# Tuning an antibody against an Acinetobacter tape measure protein

The target is a tape measure protein from Acinetobacter, possibly a single domain of it: FTHNATRTDQAQSAMDSLSKSMAKGKIDADAWISIVTGADNVIADMAKTTGKSEAEIRKLGAEGKASLSDLIKTLIATRDENEKLANNMENSVADGFT

The starting antibody Fv, with heavy (H:) and light (L:) chains each numbered sequentially: VH: QVQLQQSGAELVRPGTSVKISCKASGYTFTKYVNGWVKQRPGHGLEWIGDIVLGFRMINYNEKFKGKATLTADTSSSTAYMQLSSLTSEDSAVYFCATERFGIIYWGQGTTLTVSS VL: DIQMTQSSSSFSVSLGDRTTITCKASEDIYDYLAWFQQKPGNAPRLLISGASNLQTGVPSRFSGSGSGKDYTLSITSLQTEDVATYYCQQRYIDPYTFGGGTKLEIK

A model of the two together, with the target as the first chain:
Amino acid sequence: FTHNATRTDQAQSAMDSLSKSMAKGKIDADAWISIVTGADNVIADMAKTTGKSEAEIRKLGAEGKASLSDLIKTLIATRDENEKLANNMENSVADGFT
Amino acid sequence: QVQLQQSGAELVRPGTSVKISCKASGYTFTKYVNGWVKQRPGHGLEWIGDIVLGFRMINYNEKFKGKATLTADTSSSTAYMQLSSLTSEDSAVYFCATERFGIIYWGQGTTLTVSS
Amino acid sequence: DIQMTQSSSSFSVSLGDRTTITCKASEDIYDYLAWFQQKPGNAPRLLISGASNLQTGVPSRFSGSGSGKDYTLSITSLQTEDVATYYCQQRYIDPYTFGGGTKLEIK
Repeated sequence: FTHNATRTDQAQSAMDSLSKSMAKGKIDADAWISIVTGADNVIADMAKTTGKSEAEIRKLGAEGKASLSDLIKTLIATRDENEKLANNMENSVADGFT
Repeated sequence: QVQLQQSGAELVRPGTSVKISCKASGYTFTKYVNGWVKQRPGHGLEWIGDIVLGFRMINYNEKFKGKATLTADTSSSTAYMQLSSLTSEDSAVYFCATERFGIIYWGQGTTLTVSS
Repeated sequence: DIQMTQSSSSFSVSLGDRTTITCKASEDIYDYLAWFQQKPGNAPRLLISGASNLQTGVPSRFSGSGSGKDYTLSITSLQTEDVATYYCQQRYIDPYTFGGGTKLEIK
């Protein structure tokens, strides 16, 4: 499946989906697709965090069963590699503390 | 070596507050999630909450909102849990734990006794 | 909250035997299950994550299995150092609840 979005558009869509998921407390299947499309190595890194295989992580994400908590743990563990998503998540939390 | 050292045992009166510390060494404090677990004899283990320090996120088990307050000090690599309005139900061993990529390290536990 | 039930509070098992410890969730937890070992006076130790992923440094005689709501921890060829209390924990939805524990004793 090819589409015309640029890499910058994919990263922005991932950040928007992460912010919405944090507000909802869960990651639905559409948000999952956007997050993993716009971020590097999220599936492999979540496999490390969860103790699940990459295949299991892909399946759970497609079913809307990926854990938001595990994604957050993964992003702090890999902050240098996922800096844009981590910064977006941090700003959303900071807005809640203002 | 990753190590967590908790503050010592506490004997306190009902209605007071206590602050338990958990000092970390041997790792980058802000890349880990720092959590707290309560263990009472005969009641097993209860997750209290965690703090995601690099993102200023604090998650609480709803049961412990208003009872526990989690904080951390990055300059000293120390996590804290304050327990308020203490009752005998708060008498327990409290563990801190830190987690990254599914690997968990634990403190030695802090025994709290609330006695009238 | 998701309730985690370990139906047996204790087992007596002979050295060298196989034993299993069960854990039941009140709703599907999609293999977001951890097993912990705890000896008296010590903190818990993670044995298994993701229902079946054995942690580094844990002997291969430990294994985890199950899906949906029903999960098991298996110990083959029981050793004296395996005498402990074992807890399951669901890590799917906060609060991340623990089972009540199963104490393993030697006959």

All structures and binding changes here are computed predictions, not measurements.

## Round 1: H:Arg100Val + L:Tyr32Lys

With H:Arg100Val + L:Tyr32Lys, predicted binding is far weaker. In the starting design, H:Arg100 in CDR-H3 hydrogen-bonds to the backbone of target Ala77. L:Tyr32 in CDR-L1 rests against target Lys52, Leu60 and Ser67 and hydrogen-bonds to the Lys65 and Ser67 backbones.

The variant cannot be placed reliably on the target, so its contacts are unknown, and neither substitution can be blamed alone. The starting design remains the parent sequence.

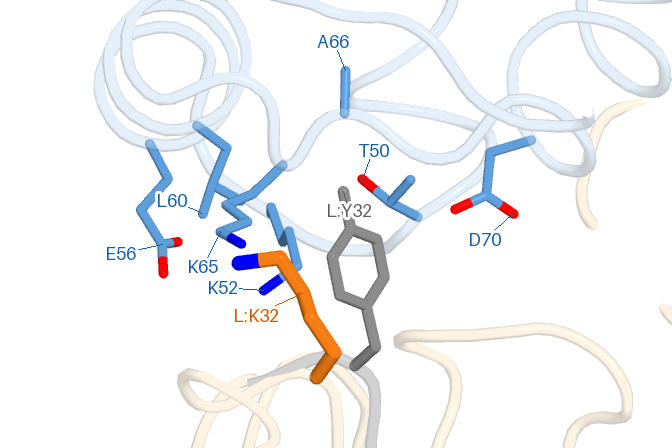
L:Tyr32Lys overlaid on the earlier pose near target Lys52, Leu60 and Lys65, with the old side chain gray, the new one orange and target residues blue. Only one of the repeated predictions is pictured each time, with dashes for its possible hydrogen bonds; the text goes by what most predictions agree on, which may be fewer bonds.

## Round 2: H:Gly102Ser

The predicted effect of H:Gly102Ser, in CDR-H3, is negative. Glycine only grazes target Lys48 and Thr49, whereas serine hydrogen-bonds to the Thr49 backbone. Some packing appears elsewhere, but L:Tyr32 loses its bond to the backbone of target Lys65, which may outweigh the gains. Glycine stays.

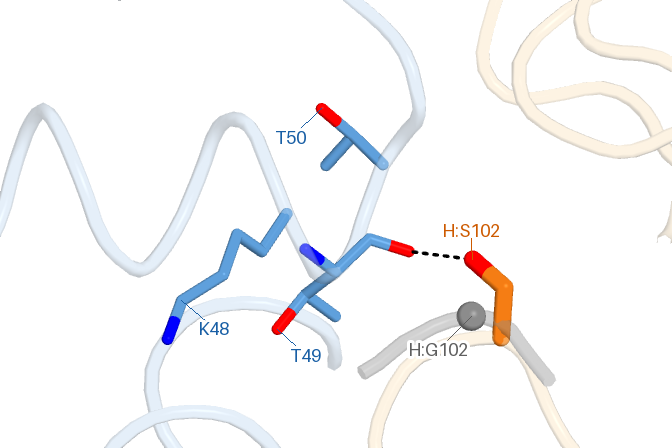
H:Gly102Ser beside target Lys48, Thr49 and Thr50.

## Round 3: L:Tyr32Trp

L:Tyr32Trp improves predicted binding. Tryptophan keeps the tyrosine's packing partners and its bond to the target's Lys65 backbone, gives up the bond to Ser67, and also reaches Met46, Thr50, Ala66 and Asp70. The broader indole ring probably fills this partly hydrophobic patch more completely. Some heavy-chain contacts shift too, with H:Phe55 gaining target Met15 and Leu18. This variant becomes the parent sequence.

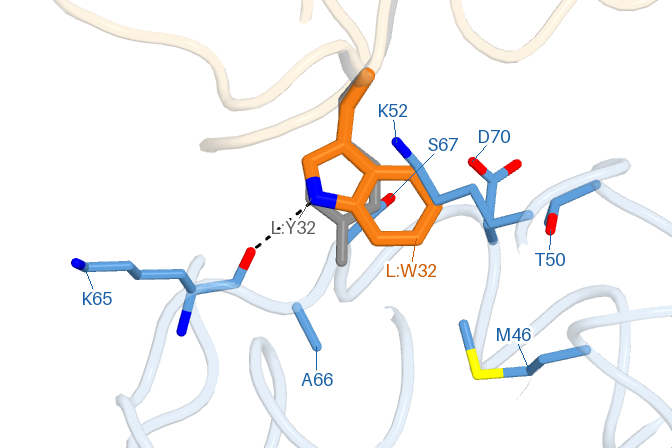
L:Tyr32Trp among target Met46, Thr50, Lys52, Ala66 and Asp70, with the old binder overlaid on the new pose.

## Round 4: H:Val52Tyr + L:Tyr96Phe

H:Val52Tyr + L:Tyr96Phe makes the antibody more likely to bind, by the model. In CDR-H2, tyrosine retains valine's contacts with target Ile72 and Ile76 and extends to Met22. In CDR-L3, phenylalanine still lies against target Ser69 and adds Leu68.

Both substitutions bring an aromatic ring against more hydrophobic surface, a plausible source of the gain, though their contributions cannot be separated. Both enter the parent sequence.

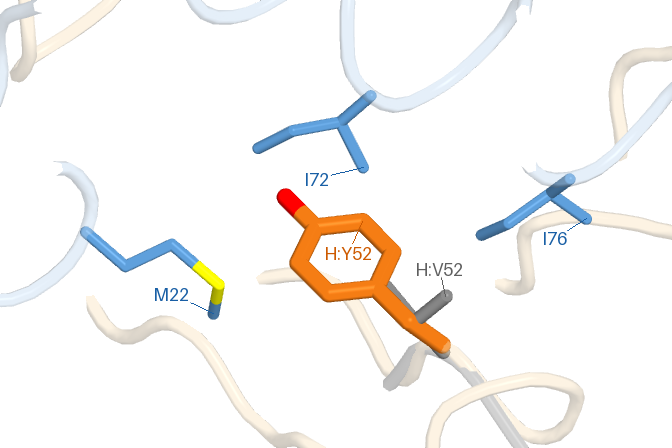
H:Val52Tyr with target Met22, Ile72 and Ile76, with the old binder overlaid on the new pose.

## Round 5: H:Met57Leu

Predicted binding is essentially unchanged by H:Met57Leu. In CDR-H2, methionine touches target Ser19 and Met22, while leucine keeps Met22 and trades Ser19 for Met89. These similarly sized hydrophobic side chains seem to serve about equally well, and the parent sequence keeps methionine.

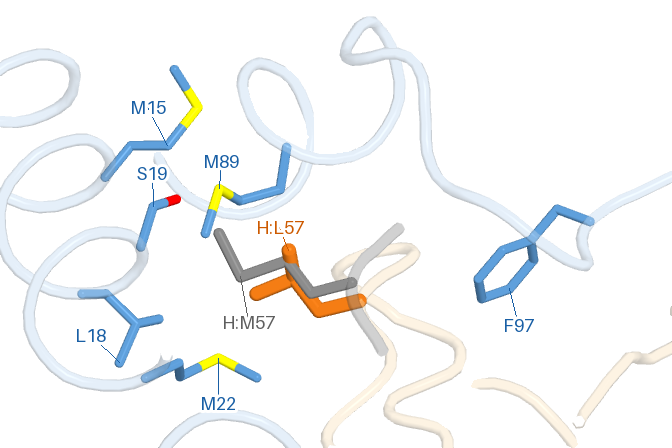
H:Met57Leu near target Ser19, Met22 and Met89.

## Round 6: H:Leu53Thr + H:Gly54Ser

The CDR-H2 pair H:Leu53Thr + H:Gly54Ser has a roughly neutral predicted effect. Leucine leans on target Phe97, but the smaller, more polar threonine finds no lasting partner. Serine packs against target Arg79 where glycine makes a backbone hydrogen bond. Either these contacts matter little or the changes offset each other. Neither substitution is kept.

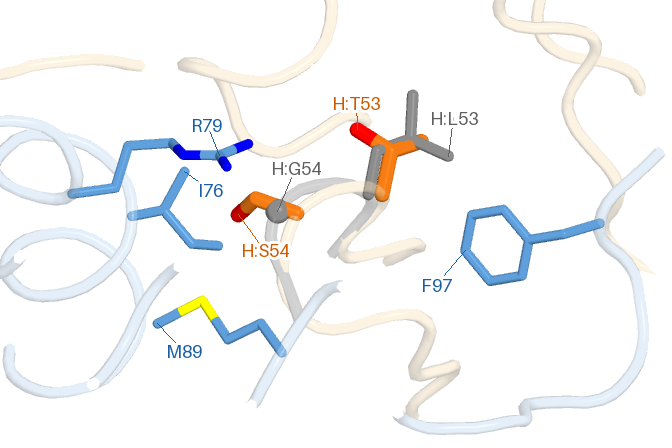
H:Leu53Thr + H:Gly54Ser with target Ile76, Arg79, Met89 and Phe97.

## Round 7: H:Gly54Arg + H:Glu99Ser

H:Gly54Arg + H:Glu99Ser sharply reduces predicted binding. Arginine exchanges glycine's bond to target Arg79 for contact with Ile76 and a salt bridge to Glu83. In CDR-H3, H:Glu99 packs against target Lys73 and pairs with its charge, while the short, neutral serine hardly reaches it.

Losing that salt bridge is a likely cause, although the bulky arginine could also disturb its loop. The parent sequence stands.

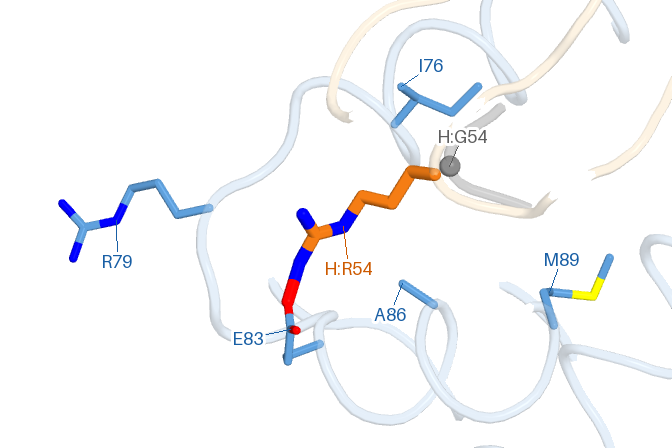
H:Gly54Arg near target Ile76, Arg79 and Glu83.

## Round 8: H:Gly54Ala

With H:Gly54Ala, the antibody is about as likely to bind as the parent sequence, by the model. Like serine earlier, alanine replaces the backbone hydrogen bond to target Arg79 with packing. The position appears to accept small side chains, which leaves open whether it accepts arginine. Glycine is retained.

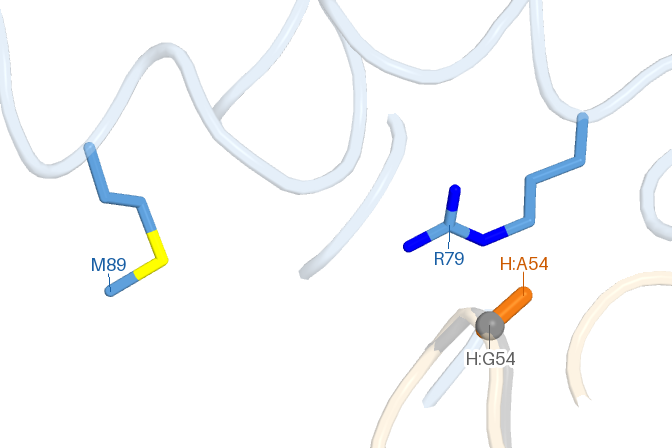
H:Gly54Ala beside target Arg79 and Met89.

## Round 9: L:Tyr30Trp

L:Tyr30Trp leaves predicted binding about the same. Either ring at this CDR-L1 position lies against target Leu60 and Lys65, and the backbone hydrogen bond to Lys52 persists. Unlike L:Trp32, this tryptophan finds no new partners, which may be why its size brings no benefit. It is not carried forward.

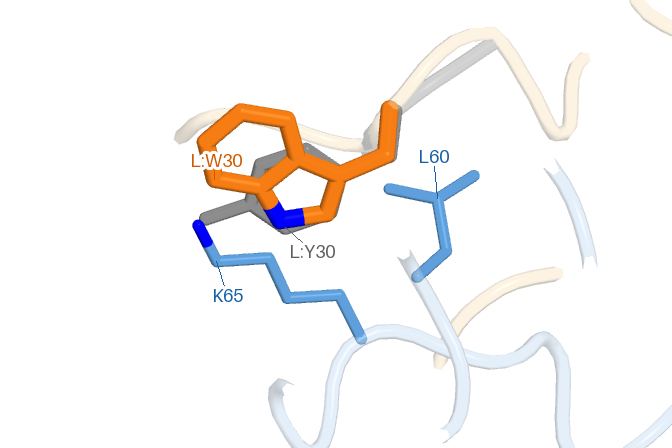
L:Tyr30Trp with target Leu60 and Lys65.

## Round 10: L:Trp32Ile

The predicted effect of L:Trp32Ile is strongly negative. Tryptophan spans a patch that includes target Met46, Leu60 and Asp70, and hydrogen-bonds to the Lys65 backbone. With isoleucine, no dependable bound arrangement emerges. A short, branched side chain presumably cannot replace the ring's flat surface or its hydrogen-bond donor, so tryptophan stays.

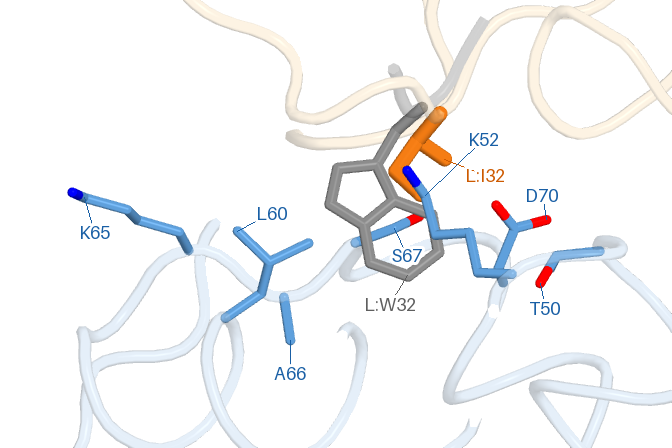
L:Trp32Ile overlaid on the earlier pose, near target Thr50, Leu60, Lys65 and Asp70.

## Round 11: H:Ile51Val + H:Asn59Gly

After H:Ile51Val + H:Asn59Gly, both in CDR-H2, predicted binding is virtually unchanged. Valine preserves isoleucine's contact with target Phe97, and glycine, like asparagine, only brushes target Met22. Trimming these side chains seems to remove little useful surface. The parent sequence is left as it is.

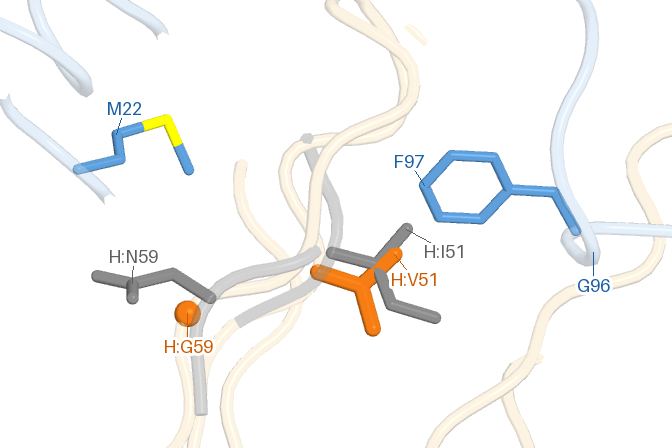
H:Ile51Val + H:Asn59Gly near target Met22, Gly96 and Phe97.

## Round 12: H:Tyr32Gly

Predicted binding is stronger with H:Tyr32Gly, in CDR-H1. Tyrosine and glycine alike make only glancing contact with target Ile76, so direct contacts do not explain the result. Elsewhere, H:Asp50 gains a salt bridge to target Lys73, while heavy-chain contacts with target Gly96 and the packing of H:Arg100 on Ala77 drop away. Removing the ring may let neighboring loops settle differently around Lys73. The substitution joins the parent sequence.

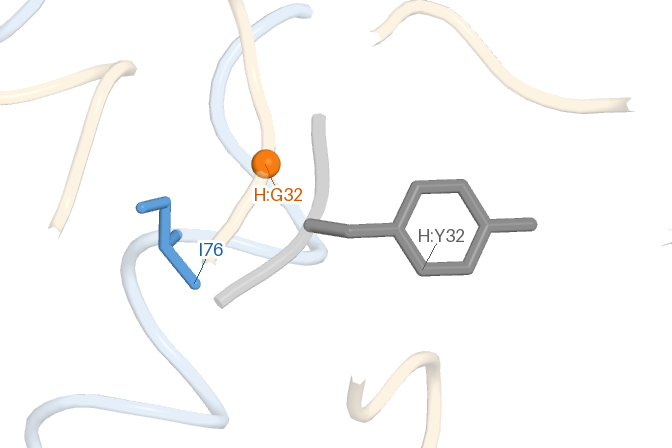
H:Tyr32Gly beside target Ile76.

## Round 13: L:Arg91Tyr

L:Arg91Tyr, in CDR-L3, makes the antibody far less likely to bind, by the model. Arginine forms a salt bridge with target Asp70 and a backbone hydrogen bond with Ser69. Tyrosine still touches Asp70 but loses those interactions, and the bridge from H:Asp50 to target Lys73 disappears too.

Although arginine sits near the like-charged Lys73, its pairing with Asp70 appears to be worth more than any repulsion. Arginine is kept.

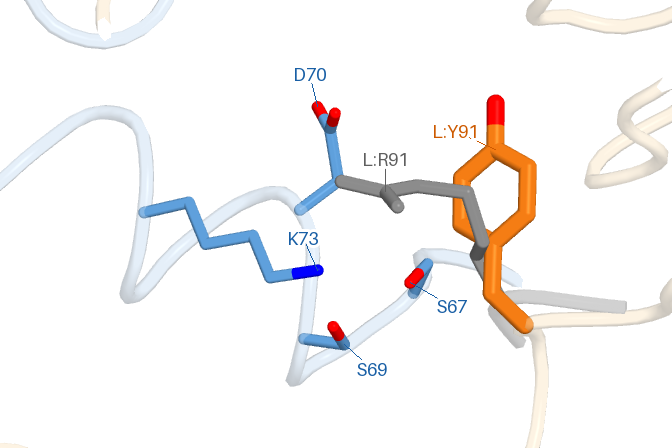
L:Arg91Tyr among target Ser67, Ser69, Asp70 and Lys73.

## Round 14: L:Ile93Gly

L:Ile93Gly greatly weakens predicted binding. This CDR-L3 isoleucine rests against target Lys26, whereas glycine holds no stable contact. Heavy-chain packing on target Met15, Ser19 and Asp80 is lost as well, suggesting that the missing side chain or a more flexible loop shifts the whole Fv. The parent sequence retains isoleucine.

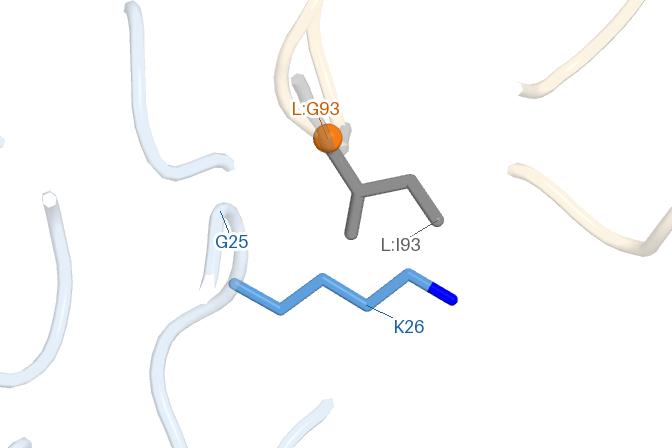
L:Ile93Gly next to target Gly25 and Lys26.

## Round 15: H:Phe101Leu

Predicted binding is reduced by H:Phe101Leu in CDR-H3. Both side chains touch target Ala77, so the local contact offers no explanation. However, H:Asp50 loses its salt bridge to target Lys73, and H:Gly54 its bond to target Arg79. The ring may help position the heavy-chain loops, and phenylalanine stays.

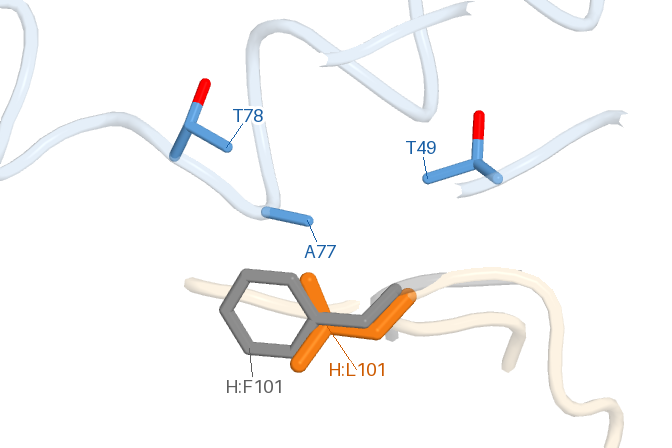
H:Phe101Leu near target Thr49, Ala77 and Thr78.

## The best design

The best design comes from round 12 and carries H:Tyr32Gly + H:Val52Tyr + L:Tyr32Trp + L:Tyr96Phe. Its predicted binding is far stronger than the starting design's, and its interface is modelled with confidence.

Its sequence is: VH: QVQLQQSGAELVRPGTSVKISCKASGYTFTKGVNGWVKQRPGHGLEWIGDIYLGFRMINYNEKFKGKATLTADTSSSTAYMQLSSLTSEDSAVYFCATERFGIIYWGQGTTLTVSS VL: DIQMTQSSSSFSVSLGDRTTITCKASEDIYDWLAWFQQKPGNAPRLLISGASNLQTGVPSRFSGSGSGKDYTLSITSLQTEDVATYYCQQRYIDPFTFGGGTKLEIK

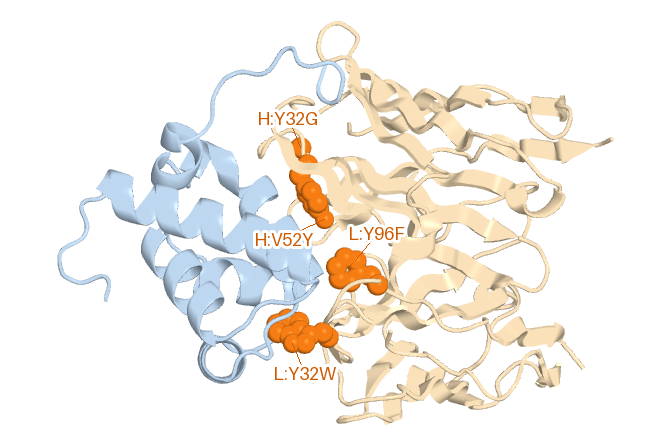
The whole final complex, with the target pale blue, the binder pale orange and side chains that differ from the start as orange spheres.

## What this target wants from a binder

The predictions favor a large aromatic at L:32, with tryptophan the best tried against the target patch around Met46, Leu60 and Lys65. They also favor H:Tyr52 and L:Phe96, tested only together, against target Met22, Leu68, Ile72 and Ile76. H:Phe101 is preferred over leucine, and L:Ile93 over glycine.

Complementary charge appears to matter as well: positive L:Arg91 pairs with target Asp70, while acidic H:Asp50 and H:Glu99 pair with target Lys73. Glycine is favored over tyrosine at H:32, perhaps because it lets that network form.

Modest substitutions at H:51, H:53, H:54, H:57 and H:59, or a larger ring at L:30, bring little predicted change. The model argues against replacing the ring at L:32, stripping the side chain from L:93, putting serine at H:102, or removing the charged partners of target Asp70 and Lys73.